The binder, an antibody Fv, covers an arginine-rich surface of a DUF4873 domain-containing protein, where strands and adjoining loops present charged side chains, small hydrophobic patches and exposed backbone.

Target sequence: MSYDGPALIGATPVRLRLAGRWEPIDGRYHWGGRVAPDPAIAQLVRAGRRDVRVTIADRSAPARLAEVDPWGGVRITGVGTPPWPAEEEDDDGAGSP

Starting design: VH: QVQLVQSGAEVKKPGASVKVSCKASGYSFLDSIFEWVRQAPRQGLEWMGEIVPRTGSTRLNQKFKDRVTMTRDTSTSTVYMELSSLRSEDTAVYYCARSGDPIPLEYWGQGTLVTVSS VL: DIVMTQTPLSLSVTPGQPASISCRSSQSRLDDDFPSLFYWYLHKPGQPPQLLIYEISNRASGVPDRFSGSGSGTDFTLKISRVEAEDVGVYYCMQEWESPNTFGGGTKVEIK

Folding the sequences together gives this model.
């Protein structure tokens, strides 16, 4: 499952690209990806902040921020129920482009 | 010196609404999350929800369903919680609290007593 | 909703003696390798609640080192190595792991 779109990390609006899968070794759902470059998030990471809450629409989940890359992006990971909804299955109505 | 100053006590009849304000100072309002917690007489603490002032986005306890609305006014650094269709069991002290990074519910207002009686 | 069950409901402690408060969650999702959004608060008489411990075991600023937190899985503990008069109040655990945030029922600590 994946998500690419707007989110909140704590109080900060960001854009996330996330993916996840069930991990057989520990029997938990793992998800993660990248926070698009954002100076406020990079500053939180450089100041030692690791555990945050991520919100997408009306869902939220805890997550961990990792090191800032040279371009200002930040890796983010989580375990358990992800903060984004599963894609709709019954509808294909998706037809979408 | 973070300060959260809440509006004064209120007495309401069942079916009415109450709107409690919480004015923040001493820290960046837009870099905070504000949360509302209540405590009924002889009861524990109950989380009602939170608002992010930068966007107005909220996360609400579903127990209150469509009865609670949280808003903010960035020009006055004030957050609001409105509870509608009041019942006698809504009699409680309502606290606002500020969550910063990394610490949730770090600074609390003085509390606002709301009494719902017929 | 995750139910947080605290024991005991109240404690009467001789000054200088240790105290221990237990909090048990209805669901296990906390792990040392993953975010652990679990907290302890103290509600002293006549004051708003105050944070004691964040992320299971980290003391908040200004909290004396006689307070310590620990736990994993569903079981969490707050310990006070030597209870002092200023420690009187109601202690609450809280989880932020799953929405909505939920508090324990509280443990009242009194001086004997």
């Amino acid at each position: 499952m994946s998500y690419d779109g707007p989110a909140l990390i704590g109080a900060t609006p960001v854009r996330l690209r996330l993916a996840g899968r069930w991990e057989p070794i520990d029997g938990r759902y793992h998800w993660g990806g990248r926070v698009a470059p954002d100076p406020a998030i990079a500053q939180l990471v450089r100041a030692g902040r690791r555990d945050v809450r991520v919100t997408i629409a009306d869902r939220s989940a805890p997550a961990r921020l990792a090191e800032v890359d040279p371009w200002g992006g930040v890796r983010i990971t989580g375990v358990g129920t992800p903060p984004w909804p599963a894609e709709e299955e019954d509808d294909d109505g998706a037809g979408s482009p | 010196q973070v300060q959260l100053v809440q509006s004064g006590a209120e007495v309401k009849k069942p079916g009415a609404s109450v709107k409690v304000s919480c004015k923040a100072s001493g820290y960046s309002f837009l870099d905070s999350i504000f949360e509302w917690v209540r405590q009924a007489p002889r009861q524990g603490l109950e989380w009602m929800g939170e608002i992010v002032p930068r966007t107005g986005s909220t996360r609400l306890n579903q127990k209150f369903k469509d009865r609670v609305t949280m808003t903010r006014d960035t020009s006055t650094s004030t957050v609001y919680m409105e509870l509608s269709s009041l019942r006698s069991e809504d009699t409680a002290v309502y606290y606002c609290a500020r969550s910063g990074d990394p610490i949730p519910l770090e600074y609390w207002g003085q509390g606002t007593l709301v009494t719902v009686s017929s | 909703d995750i139910v947080m069950t605290q024991t005991p409901l109240s404690l009467s402690v001789t000054p200088g003696q240790p105290a221990s408060i237990s909090c048990r969650s209805s669901q296990s999702r906390l792990d040392d390798d993953f975010p652990s959004l679990f907290y302890w608060y103290l509600h002293k008489p006549g004051q708003p609640p105050q944070l004691l411990i964040y992320e299971i075991s980290n003391r908040a600023s200004g909290v004396p080192d006689r307070f310590s937190g620990s736990g994993s899985g569903t079981d969490f503990t707050l310990k006070i190595s030597r209870v002092e008069a200023e420690d009187v109040g109601v202690y609450y655990c809280m989880q932020e792991w799953e929405s909505p945030n939920t508090f324990g029922g509280g443990t009242k600590v009194e001086i004997k």

All structures and binding outcomes here are computed predictions, and none has been measured in an assay. Residues are numbered sequentially along each chain, not by an antibody scheme. Binder residues carry VH or VL, and all others belong to the target. Each variant is compared with the working design, the best one so far.

## VH P102F

The swap P102F in CDR-H3 is predicted to be tolerated, with no real change in rank. VH Pro102 rests against Arg49, whereas phenylalanine reaches Ile9, Gly10, Leu44 and Val52. That largely nonpolar patch should suit a ring, but the exchange brings no net benefit, so proline stays.

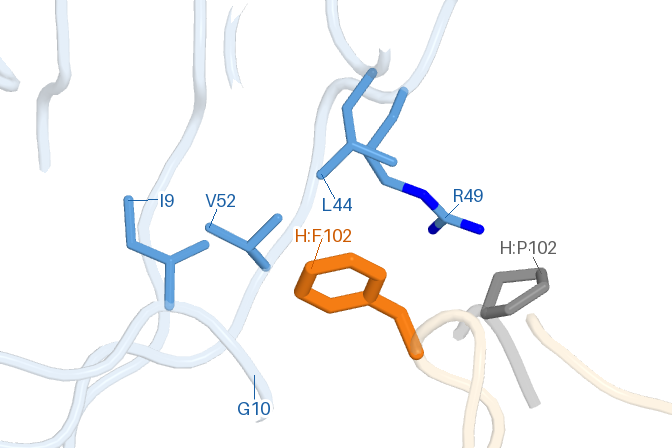
VH P102F with target Ile9, Gly10, Leu44, Arg49 and Val52, showing the old side chain in gray, the new one in orange and the target's residues in blue. In every panel, a dashed line is a polar contact in that particular model; some don't hold up in repeat predictions, and the text doesn't count them.

## VL P35D

With P35D in CDR-L1, the variant ranks about level and is not kept. VL Pro35 only grazes Asp51 and Arg64, so there is probably little to lose. The aspartate sits near the like charge of Asp51 at no evident cost.

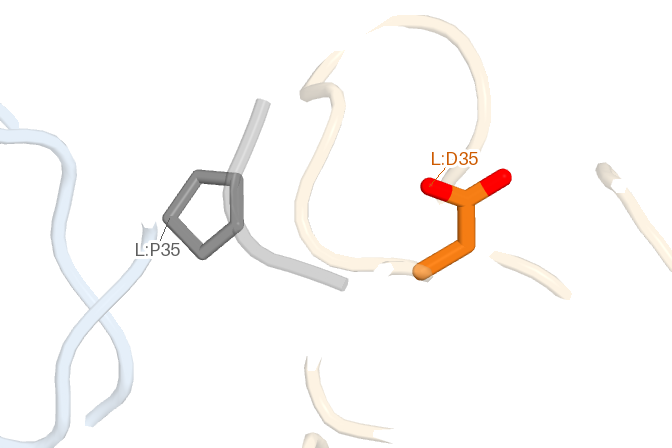
VL P35D, with no target residue close enough to be drawn.

## VH I33H

I33H in CDR-H1 is predicted to be damaging. VH Ile33 lies against the loop at Gly10 and Ala11, which offers little to a polar side chain. Histidine may suit it less well, but the variant cannot be placed with confidence, so that reading is tentative. Isoleucine stays.

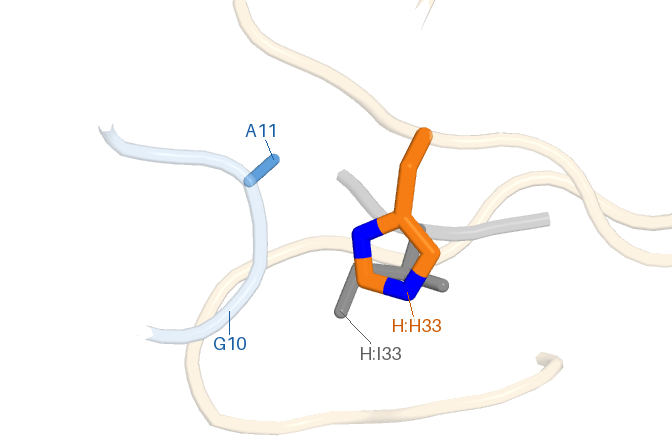
VH I33H with target Gly10 and Ala11.

## VH S57F

S57F in CDR-H2 is predicted to be advantageous. VH Ser57 has no stable partner, while phenylalanine lies across Thr55, Asp58, Arg59 and Ser60. Although these residues are polar, their carbon atoms can plausibly support a flat ring. Elsewhere, VL Ser36 gains a backbone hydrogen bond to Asp51, and VL Glu96 settles against Arg53. The swap joins the working design.

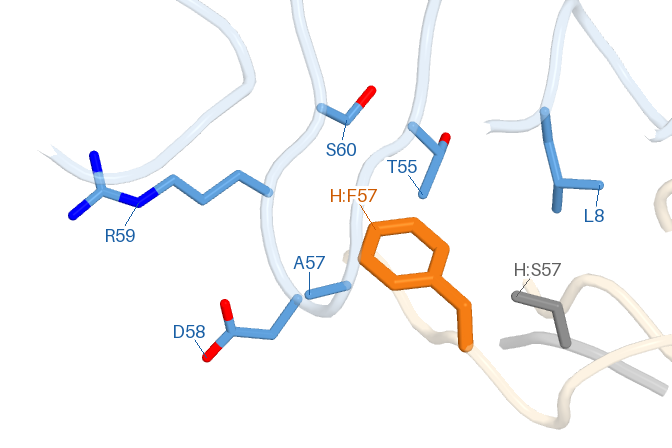
VH S57F with target Thr55, Asp58, Arg59 and Ser60.

## VL N58K

The CDR-L2 variant N58K ranks higher and is carried forward. VL Asn58 makes no consistent contact, but the longer lysine donates a hydrogen bond to the Gly48 backbone, apparently worth the proximity of positive Arg50.

Other shifts may contribute. VL Leu30 meets Arg28, VL Leu37 meets Val52 and VL Asp32 forms a backbone hydrogen bond to Arg64. Meanwhile, VH Val52 eases off Leu8 and VL Ser36 loses its bond to Asp51.

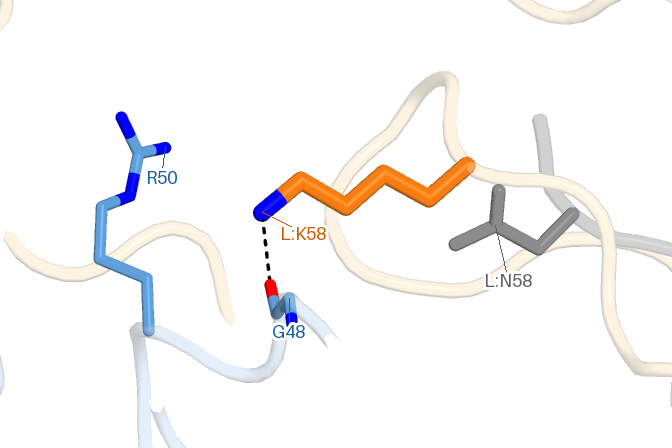
VL N58K with target Gly48 and Arg50.

## VL E55Q

E55Q, also in CDR-L2, underperforms in silico. Although close to Asp51, VL Glu55 forms a salt bridge with Arg50 and hydrogen-bonds to the backbone of both residues. Glutamine merely brushes Arg49 and Arg50, and several CDR-L1 contacts lapse while VL Ser36 regains Asp51. The two side chains are similar in size, which points to the missing carboxylate as the cause. Glutamate stays.

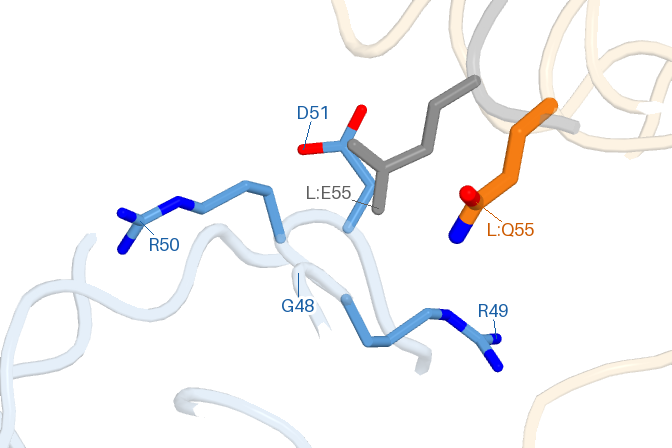
VL E55Q with target Gly48, Arg49, Arg50 and Asp51.

## VH V52I

V52I in CDR-H2 gives a predicted gain. VH Val52 by now hardly reaches Leu8, whereas isoleucine contacts both Leu8 and Ala11. The extra carbon seems to fill a small hydrophobic gap while preserving the branched shape. Isoleucine enters the working design.

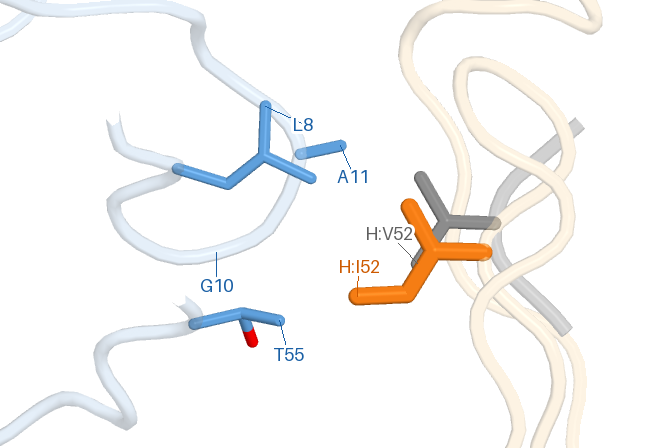
VH V52I with target Leu8, Gly10, Ala11 and Thr55.

## VH P102F revisited

On the updated working design, P102F again ranks about the same. VH Pro102 now touches Leu44 and makes a backbone hydrogen bond to Arg49. Phenylalanine keeps both and adds packing against Ile9, Gly10, Arg49 and Val52.

Changes elsewhere may offset this, since VH Asp101 loses its bond to Thr12, VL Asp32 its bond to Arg64 and VL Phe34 its contact with Val79. Proline is retained.

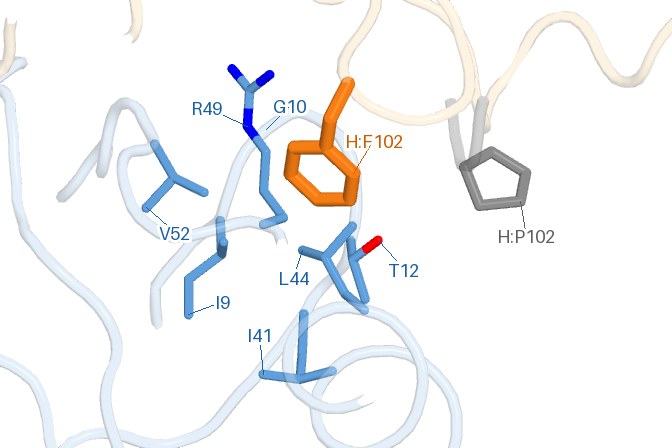
VH P102F with target Ile9, Gly10, Thr12, Leu44, Arg49 and Val52.

## VH E50D

E50D in CDR-H2 brings a large predicted loss and is dropped. Neither acid holds a steady contact with the target, so direct contacts do not explain the result. VL Glu96 loses its packing against Arg53 and VH Ile52 picks up Thr55, hinting that the length of glutamate helps position neighboring residues.

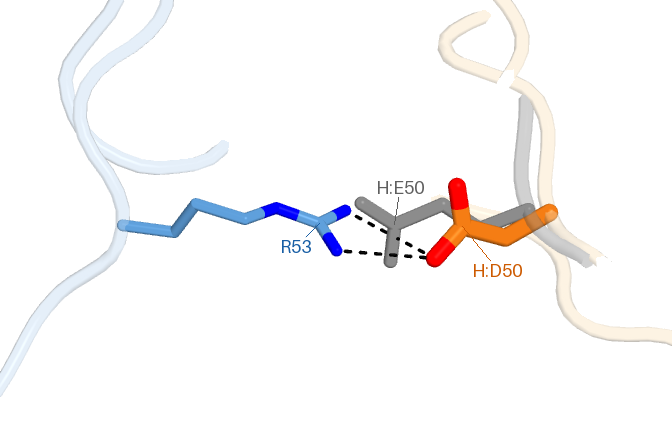
VH E50D with target Arg53.

## VH F57S

The CDR-H2 reversion F57S ranks lower. Serine finds a hydrogen bond to the Ala57 backbone but gives up the ring's coverage of Thr55, Asp58, Arg59 and Ser60. Broad packing appears to be worth more here than that bond, and VH Phe57 remains.

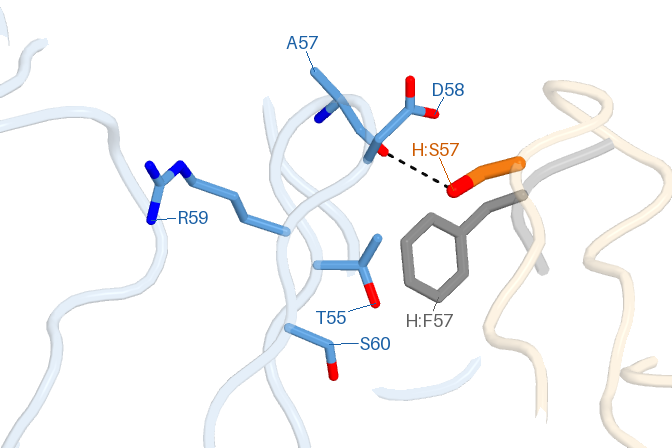
VH F57S with target Thr55, Ala57, Asp58, Arg59 and Ser60.

## VH P104S

The CDR-H3 swap P104S is predicted to be damaging. VH Pro104 only skims Arg49, and serine has no lasting contact. So light a touch hardly accounts for the loss, and proline may matter more for restraining the loop. It stays.

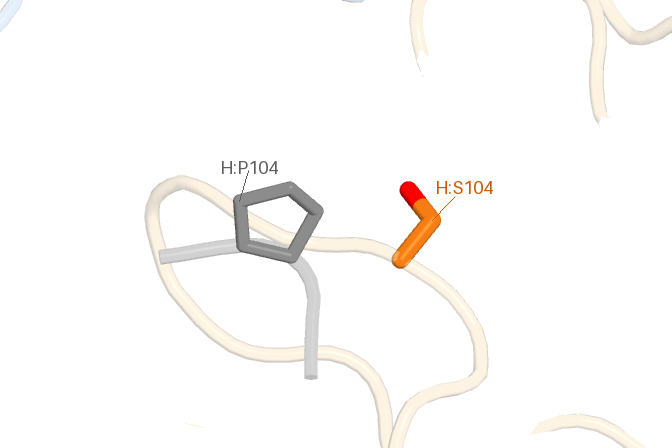
VH P104S, with no target residue near enough to be shown.

## VL P35L

P35L in CDR-L1 leaves the rank essentially unchanged. VL Pro35 now nestles against Asp51, Pro62, Ala63 and Arg64, while leucine makes only glancing contact with Asp51 and Arg64. The loop seems to compensate, as VL Asp33 forms a salt bridge with Arg28 and VL Phe34 trades Arg64 and Val79 for Asp51 and Pro62. The working design keeps proline.

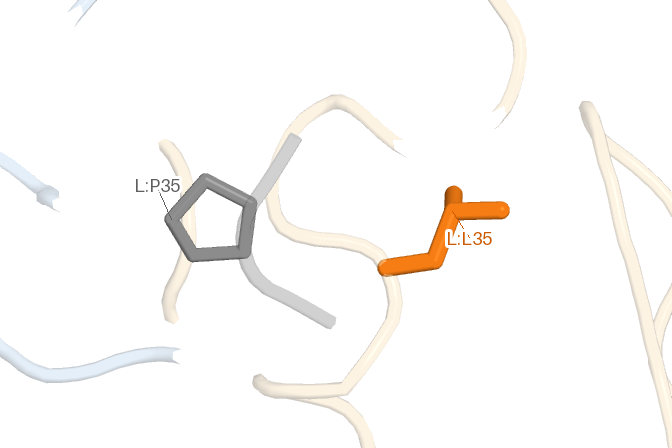
VL P35L, with no target residue close enough to be drawn.

## VL E55R

The charge reversal E55R in CDR-L2 ranks far lower and is discarded. Arginine abandons glutamate's bonds to the Arg50 and Asp51 backbone and bonds to the Gly48 backbone instead. VL Lys58 loses its own bond there, and VL Asp32 and VL Phe34 lose theirs to Arg64. Together with E55Q, this suggests that the arginine-rich target loop calls for a negatively charged acceptor.

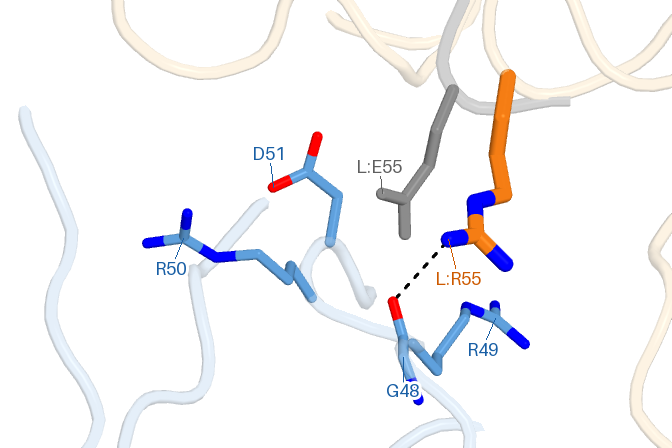
VL E55R with target Gly48, Arg49, Arg50 and Asp51.

## VH R59Q

R59Q in CDR-H2 underperforms in silico by a wide margin. VH Arg59 lies against Arg53 despite their shared charge, and glutamine scarcely reaches it. Arginines can pack through their flat guanidinium groups and long aliphatic stems, which may outweigh the repulsion here. Arginine stays.

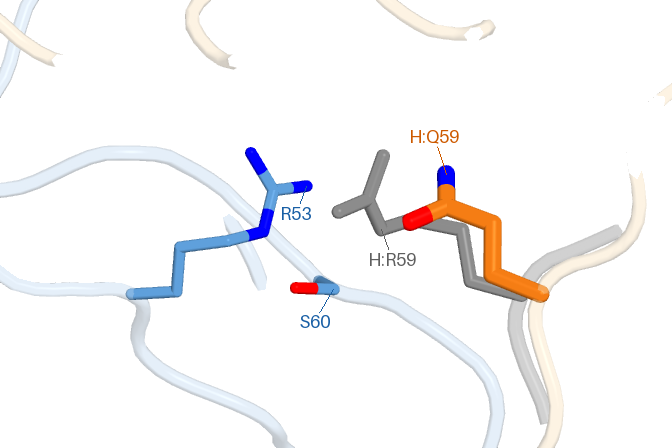
VH R59Q with target Arg53 and Ser60.

## VH R59P

At the same position, R59P is predicted to be severely damaging and is also set aside. No reliable pose emerges, so its contacts cannot be read. Proline lacks the reach that VH Arg59 has toward Arg53 and might also distort the local backbone.

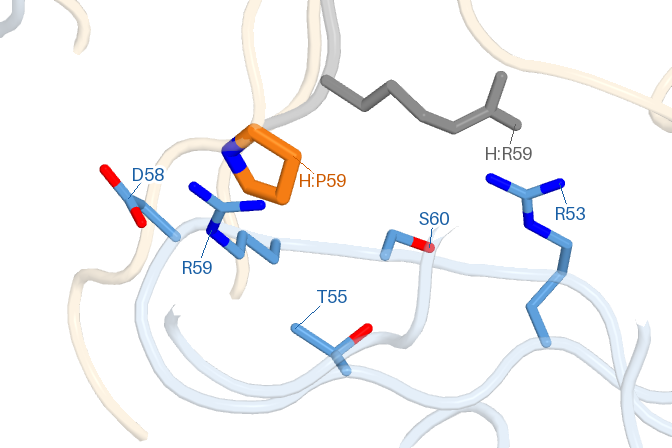
VH R59P with target Arg53, Thr55, Asp58, Arg59 and Ser60.

## VL L30Y

L30Y in CDR-L1 outperforms the working design in silico and is adopted. VL Leu30 leans on Arg28, yet tyrosine has no persistent target contact, and VH Asp101 loses its hydrogen bond to Thr12. The contacts do not explain this gain, though an effect on loop shape is possible.

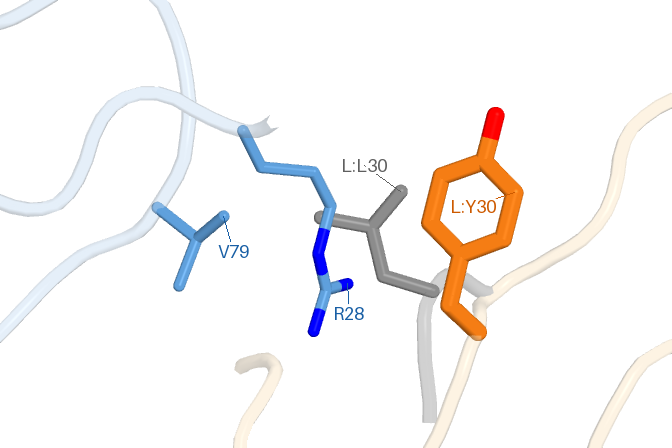
VL L30Y with target Arg28 and Val79.

## VH I52Y

With I52Y in CDR-H2, the predicted loss is large. VH Ile52 fits against Leu8 and Ala11, whereas tyrosine only grazes Leu8, Gly10, Arg53 and Thr55. VH Arg54 loses its bond to the Ala11 backbone, VH Thr55 comes off Leu8 and VL Glu96 stops packing against Arg53. The ring is probably too bulky for this space, so isoleucine stays.

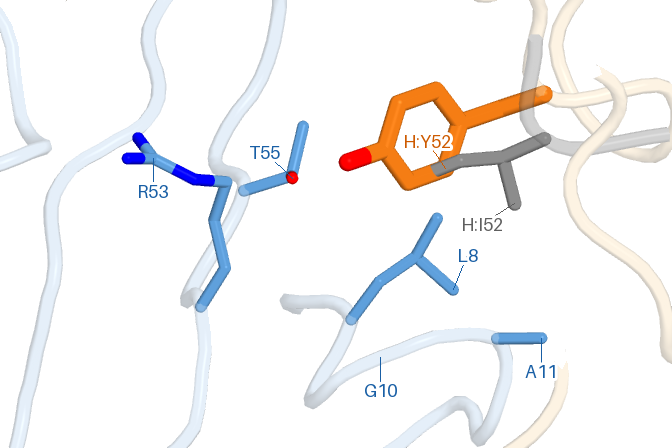
VH I52Y with target Leu8, Gly10, Ala11, Arg53 and Thr55.

## The resulting design

The best design overall carries VH V52I+S57F and VL L30Y+N58K. It ranks far higher than the start, and its interface is predicted with confidence.

Final design: VH: QVQLVQSGAEVKKPGASVKVSCKASGYSFLDSIFEWVRQAPRQGLEWMGEIIPRTGFTRLNQKFKDRVTMTRDTSTSTVYMELSSLRSEDTAVYYCARSGDPIPLEYWGQGTLVTVSS VL: DIVMTQTPLSLSVTPGQPASISCRSSQSRYDDDFPSLFYWYLHKPGQPPQLLIYEISKRASGVPDRFSGSGSGTDFTLKISRVEAEDVGVYYCMQEWESPNTFGGGTKVEIK

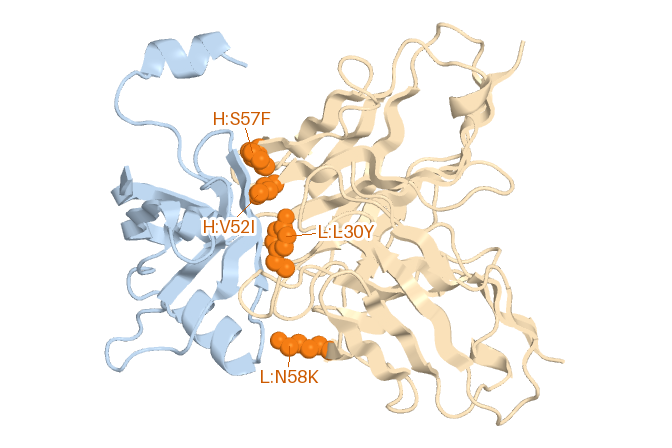
The whole final complex, with the target in pale blue, the binder in pale orange and side chains that differ from the start as orange spheres.

## What this target wants

On VH, the predictions favor well-fitted packing: isoleucine at 33 against Gly10, a medium aliphatic side chain at 52 against Leu8 and Ala11, an aromatic ring at 57 over Thr55 and Asp58 to Ser60, and arginine at 59 alongside Arg53.

Around the target's Gly48 to Asp51 stretch, they favor charged side chains that also bond to backbone, namely glutamate at VL 55 and lysine at VL 58. In the final model, VL Glu55 and VH Asp101 both form salt bridges with Arg49. VH Glu50, VH Pro104 and VL Tyr30 are also preferred, for reasons that direct contacts leave unclear.

The predictions argue against neutralizing or reversing the charge of VL Glu55, putting a bulky ring at VH 52, shortening VH Glu50, or removing VH Arg59 merely because it faces another arginine. VH 102 and VL 35 tolerate the swaps tried, but even the added packing at VH 102 yields no predicted gain.